Client: My target, a ubiquitin-like domain-containing protein from Rhynchospora, has an isoleucine on the face of its sheet, with basic residues nearby. How does my nanobody meet it?

Target: MKIFVKTLYGKVLEFESTDTETIAHIKAKVHDKEDIPPDQQRFIFRGVQLQDDMTIADYGIPNESTIILVLRLQGGGPGE

Starting nanobody: QVQLVESGGGLVQAGGSLRLSCAASGSTVKNTVNGWYRQAPGKQRELVAAIYDDDGTEYADSVKGRFTLSRDNAKNTVYLQMNSLKPEDTAVYYCNVISDDQYWGQGTQVTVSS

A model of the two together, with the target as the first chain:
Amino acid sequence: MKIFVKTLYGKVLEFESTDTETIAHIKAKVHDKEDIPPDQQRFIFRGVQLQDDMTIADYGIPNESTIILVLRLQGGGPGE
Amino acid sequence: QVQLVESGGGLVQAGGSLRLSCAASGSTVKNTVNGWYRQAPGKQRELVAAIYDDDGTEYADSVKGRFTLSRDNAKNTVYLQMNSLKPEDTAVYYCNVISDDQYWGQGTQVTVSS
Repeated sequence: MKIFVKTLYGKVLEFESTDTETIAHIKAKVHDKEDIPPDQQRFIFRGVQLQDDMTIADYGIPNESTIILVLRLQGGGPGE
Repeated sequence: QVQLVESGGGLVQAGGSLRLSCAASGSTVKNTVNGWYRQAPGKQRELVAAIYDDDGTEYADSVKGRFTLSRDNAKNTVYLQMNSLKPEDTAVYYCNVISDDQYWGQGTQVTVSS
């Protein structure tokens, strides 16, 4: 399945994914492409913040959906 | 269609206060992600404060303790209370709402004189 991540700058990133892929893993893919650390990434889908340990299936995200990337403000402590 | 209208900006002396408002129509602010961003001349737009769908908030280190984000779901409006303003807070302030897409207002100018 295909997932899009749209940045605040309007850039759209395309990823091949599966419904069992975790949100954390998608953030790692964004890190590989954009050099944004995963702990600074917040994913928003349909107005809801996505949690790292959940999957695409857990949120019922359809094929070809767009996730909005919001950057977390600085000072990112581990895991919080 | 979604529209966001910022207001409450202006000229203020350092140490002063302003309250920015962002009135939304065509979308609700309740249980969505809302943010205030600012852009100074020659700089990129930066996140100042955000409130998330669970009512959790986040502030830039440069504004913590001085700025307070709130929302009034009955008025469909998001506020930014800015206290102890500094000249470096001078910027155009934009609100946004993130739901099915991201939506932006036109911006309101805040100028803090020394």

Consultant: That is target I44, and binder V33 and I98 rest against it. Around it, binder E58 pairs with target R42 and R72, and binder D101 with target K6. Numbering runs sequentially along each chain, without an antibody scheme. All structures and binding effects here are computed predictions, not experimental findings. Each variant is compared with the baseline, the best design so far.

Client: In which direction do D53Y and I98L push binding?

Consultant: Sharply downward, the predictions say. Binder D53 in CDR2 touches target V48 and hydrogen-bonds to the backbone of target Q49, while I98 in CDR3 covers target I44 and I68. The variant has no reliable pose, and I can't separate the two changes.

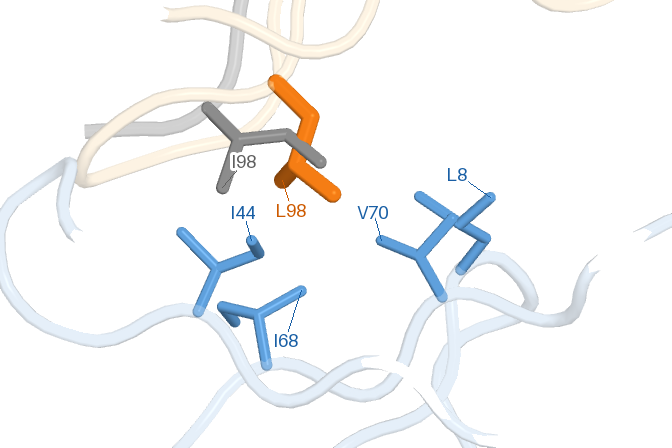
Binder I98L near target L8, I44, I68 and V70, with the old side chain gray, the new one orange and target residues blue. These views use one predicted model apiece and draw its polar contacts as dashes; the text counts only contacts that most of the models share.

Client: Do Y52K and S99D impair binding?

Consultant: Yes, predicted binding is impaired. Binder Y52 lies against target R42 and Q49, hydrogen-bonding to the arginine, and S99 bonds backbone to backbone with target G47. The new contacts are uncertain, but lysine could be repelled by that arginine.

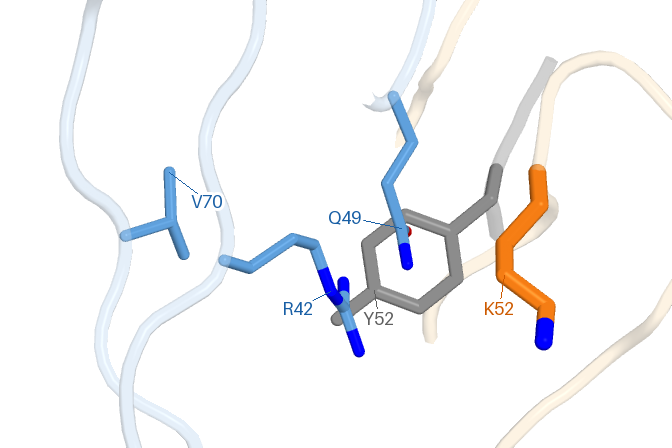
Binder Y52K beside target R42, Q49 and V70.

Client: Before I order Y52H with D53V, does that pair hurt binding?

Consultant: Yes, binding is expected to suffer. Both replaced CDR2 residues contact target Q49. A smaller ring and a nonpolar neighbor may suit this polar edge less well, though there is no dependable pose to check.

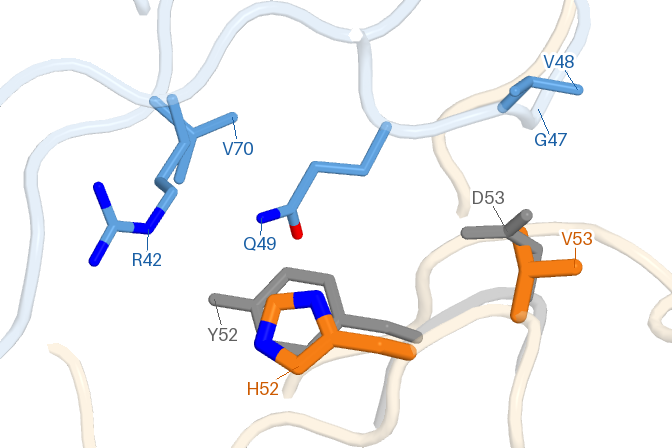
Binder Y52H and D53V with target R42, G47, V48, Q49 and V70.

Client: With N31A and S99G, does the binder become less sticky?

Consultant: Yes, less sticky in the model. Binder N31 in CDR1 only grazes target G47. Glycine could in principle keep the backbone bond of S99, so added loop flexibility is one possible cause, but the variant's placement is unclear.

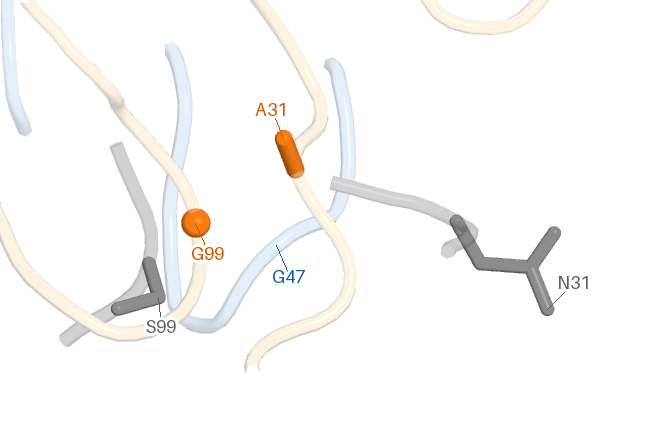
Binder S99G and N31A around target G47.

Client: Which way do D53N and D101R move binding?

Consultant: Steeply downward, by prediction, with no trustworthy pose. The binder gives up two acids, and arginine puts a positive charge where D101 pairs with target K6. Repulsion is plausible, although neither change is tested alone.

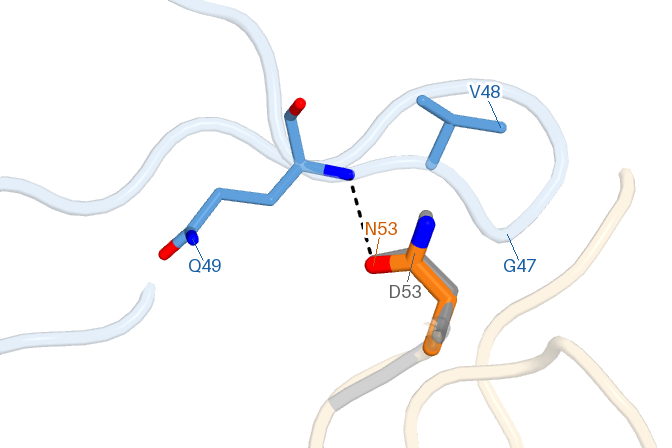
Binder D53N near target G47, V48 and Q49.

Client: Is binding impaired by Y52R and Y59P?

Consultant: Yes, modelled binding weakens. The new arginine could repel target R42. Binder Y59 only brushes target L73, but proline might distort its strand. Both ideas are inferences, since the pose is unresolved.

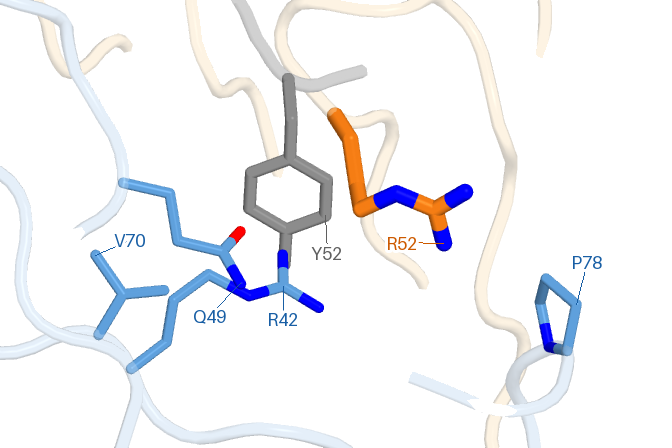
Binder Y52R with target R42, Q49, V70 and P78.

Client: Before T32N and Q102N go on the order sheet, do they hurt?

Consultant: No, they are predicted to help, and both enter the baseline. Binder N32 lightly touches target R46 as well as G47. The shorter N102 gives up a hydrogen bond to the backbone of target T7 but stays against target L8, whose backbone gains a bond from binder W104. Shortening the amide may let that tryptophan settle in.

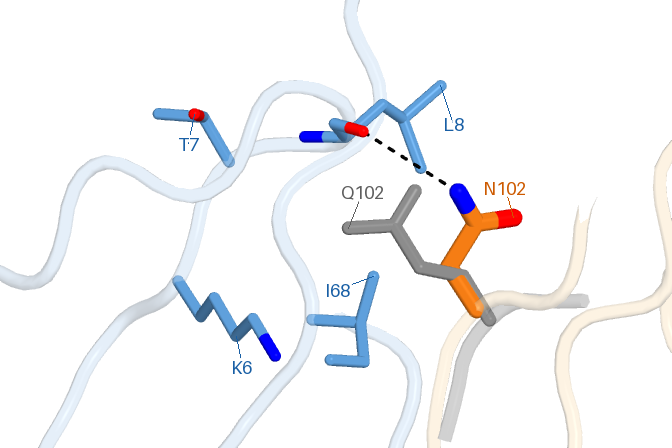
Binder Q102N near target K6, T7, L8 and I68.

Client: Do G56S and N102Q make it less sticky?

Consultant: Yes, according to the predictions. Binder S56 gains only a glancing touch on target Q49. The restored Q102 still meets target L8, but the W104 hydrogen bond disappears. That supports a link between the shorter amide and this bond, though serine may share the blame.

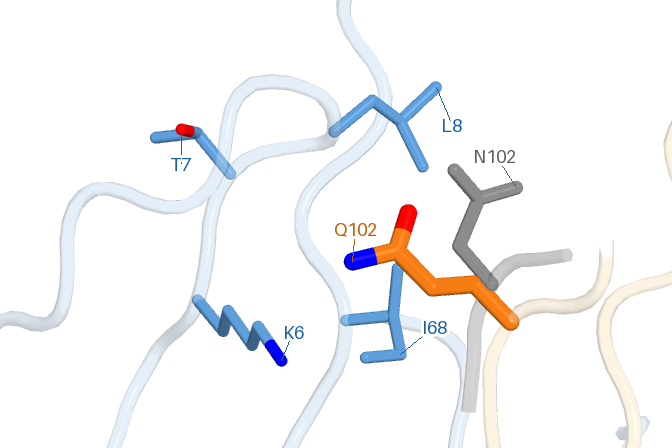
Binder N102Q near target K6, T7, L8 and I68.

Client: Where do N31Y and I98P push binding?

Consultant: Far downward in the model, leaving no credible pose. Proline probably cannot cover target I44 and I68 as isoleucine does, and it constrains the CDR3 backbone. Tyrosine also adds bulk near target G47.

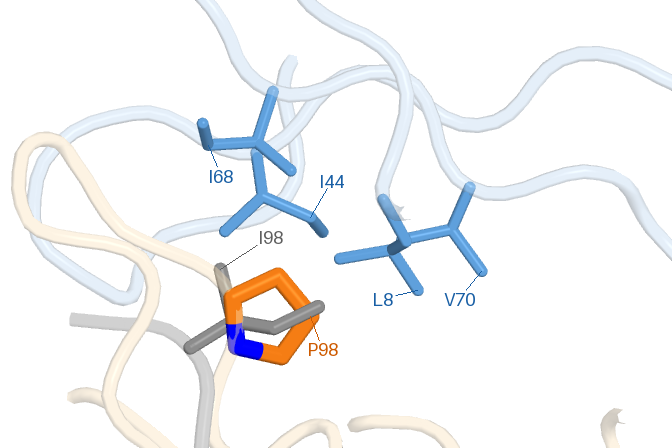
Binder I98P facing target L8, I44, I68 and V70.

Client: Does N31G with G56E impair binding?

Consultant: No, predicted binding improves, and both changes carry forward. Binder G56 has no steady contact, whereas E56 forms a salt bridge with target R42. Binder position 31 skims target G47 either way. The new charge pair is the likelier explanation, but it isn't isolated.

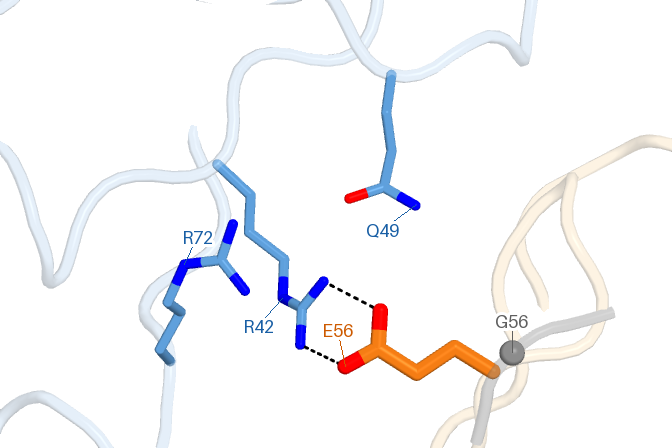
Binder G56E beside target R42, Q49 and R72.

Client: If I order Y52P with N96R, will binding suffer?

Consultant: Yes, the expected loss is large. Proline removes the binder's ring from target R42, and arginine adds a bulky charge where N96 just reaches the nonpolar target L8. Either could be disruptive, and the variant can't be placed reliably.

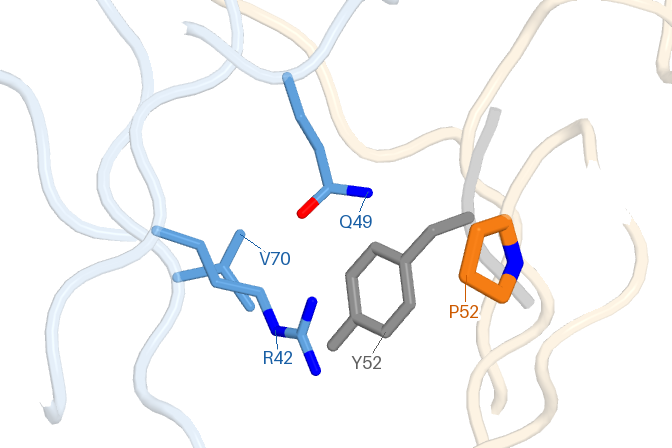
Binder Y52P laid onto the earlier design's pose, with target R42, Q49 and V70.

Client: Is the binder less sticky with D53E and I98P?

Consultant: Yes, much less by prediction, with no settled pose. Glutamate keeps the charge near target V48 and Q49 but lengthens the side chain. Both variants carrying I98P fare very badly, which casts suspicion on the proline.

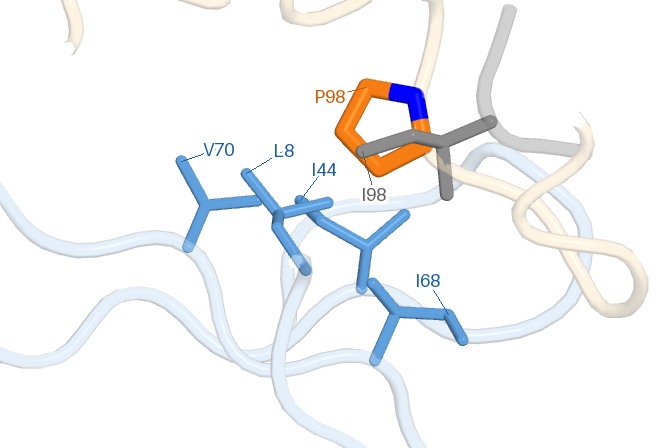
Binder I98P with target L8, I44, I68 and V70.

Client: In which direction do K30S and D53G take binding?

Consultant: Upward in the predictions, so both join the baseline. Binder position 30 has no steady contact before or after. G53 gives up target V48 and Q49, and binder Y52 loses its hydrogen bond to target R42 and its contact with Q49. In exchange, binder N32 settles against target G47 and binder E56 hydrogen-bonds to target Q49. Glycine may let CDR2 relax, but the contacts alone don't explain the gain.

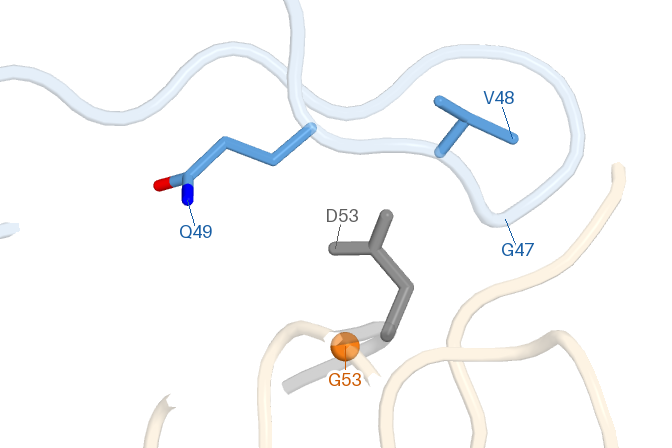
Binder D53G near target G47, V48 and Q49.

Client: Do I98L and D101N impair binding?

Consultant: Yes, severely in the model, and no clear pose emerges. In the baseline, binder I98 contacts target L8, I44 and I68. Leucine is similarly hydrophobic but branches differently, so shape may matter. Asparagine also lacks the charge for the salt bridge to target K6.

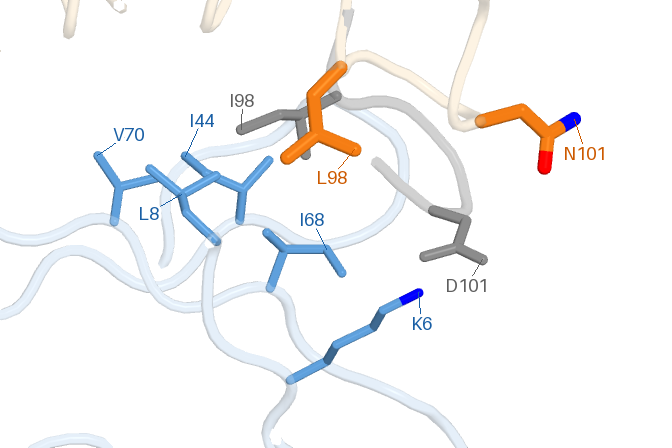
Binder I98L and D101N with target K6, L8, I44, I68 and V70.

Client: Before I list Y59F with D101S for ordering, does it hurt?

Consultant: Yes, predicted binding suffers. Binder F59 brushes target L73 much as tyrosine does. S101 loses the salt bridge to target K6 and only grazes target I68, while binder N32 eases off target G47. The missing charge pair seems the likeliest cause.

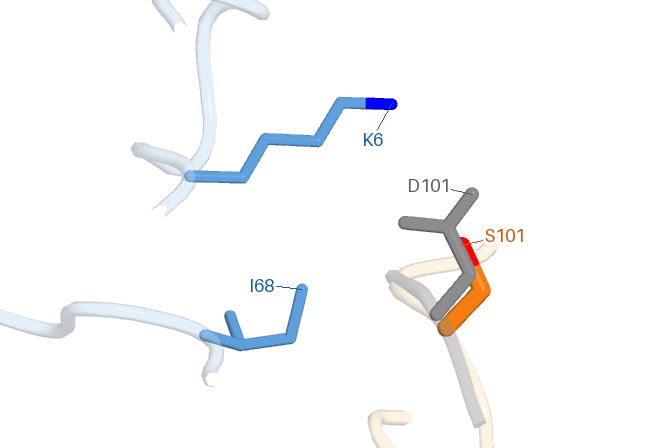
Binder D101S near target K6 and I68.

Client: With I98M and S99V, does stickiness fall?

Consultant: Yes, the computed drop is large, and the pose is uncertain. Flexible methionine may fit the hydrophobic patch less snugly. Branched valine could disturb the backbone bonds that binder S99 now makes with target R46 and G47.

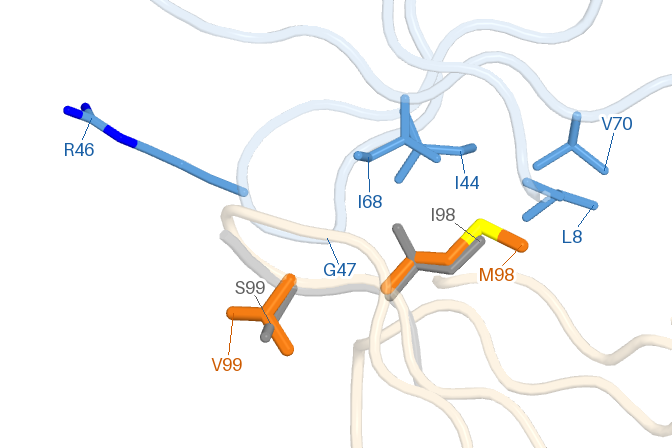
Binder I98M and S99V with target L8, I44, R46, G47, I68 and V70.

Client: Which way does binding go with G31T and Y52L?

Consultant: A long way down, the model says. Binder Y52 now lies against target R42 and V70, and leucine lacks its flat aromatic face. Threonine may also restrict CDR1 near target G47. Without a convincing pose, both remain guesses.

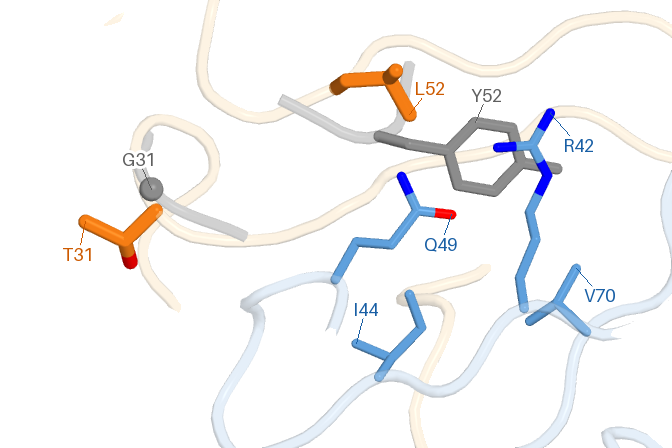
Binder Y52L and G31T laid onto the earlier design's pose, with target R42, I44, Q49 and V70.

Client: Does the N32R and S99G variant impair binding?

Consultant: Yes, predicted binding falls greatly. Binder R32 trades close contact with target G47 for a hydrogen bond to the backbone of target R46. G99 keeps its backbone bond to target G47 but not to R46. Farther off, binder Y52 loses target V70 and binder E56 loses its bond to target Q49, suggesting a wider shift.

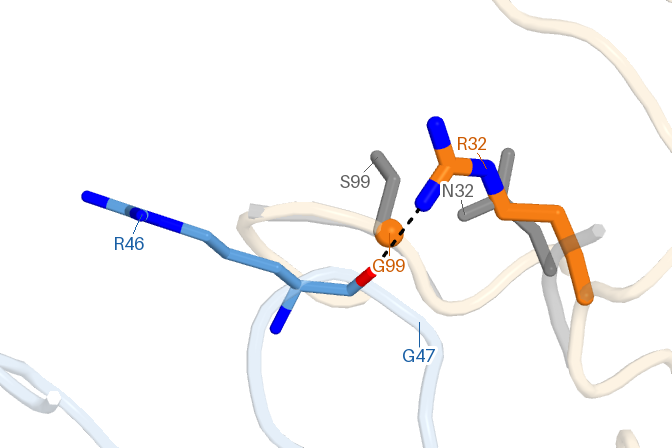
Binder S99G and N32R beside target R46 and G47.

Client: Which design comes out best overall?

Consultant: The one carrying K30S, N31G, T32N, D53G, G56E and Q102N. It is predicted to bind far better than the start, with a confidently modelled interface.

Its sequence: QVQLVESGGGLVQAGGSLRLSCAASGSTVSGNVNGWYRQAPGKQRELVAAIYGDDETEYADSVKGRFTLSRDNAKNTVYLQMNSLKPEDTAVYYCNVISDDNYWGQGTQVTVSS

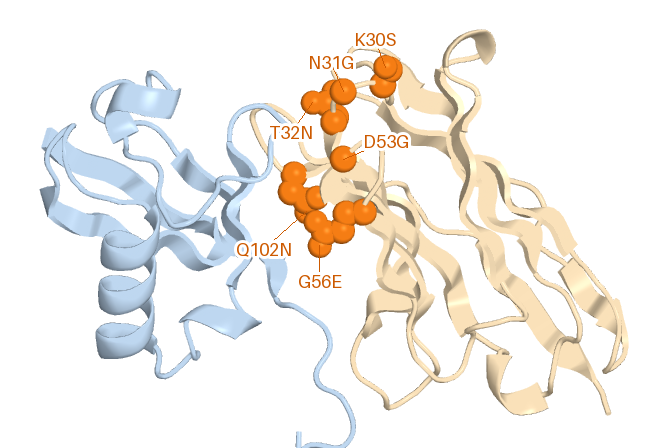
The final complex, with the target pale blue, the binder pale orange and side chains that differ from the start as orange spheres.

Client: So what does this target want from a binder?

Consultant: The predictions favor a hydrophobic center flanked by acids, though paired changes make single-residue lessons tentative. Binder I98 covers target L8, I44 and I68, supported by binder V33 and Y37, while binder L47 meets target L73. Binder Y52 lays an aromatic ring against target R42 and V70.

On the rim, binder E56 pairs with target R42 and R72, binder E58 with target R42, and binder D101 with target K6. Binder S99 and N32 hold the target's R46–G47 turn, and the short amide at binder 102 accompanies the W104 bond to the backbone of target L8. Glycine is accommodated at binder 31 and 53.

The predictions disfavor every variant that replaces binder Y52, I98, S99 or D101, even conservatively. They also argue against adding prolines at the interface, or positive charge opposite the target's lysine and arginines.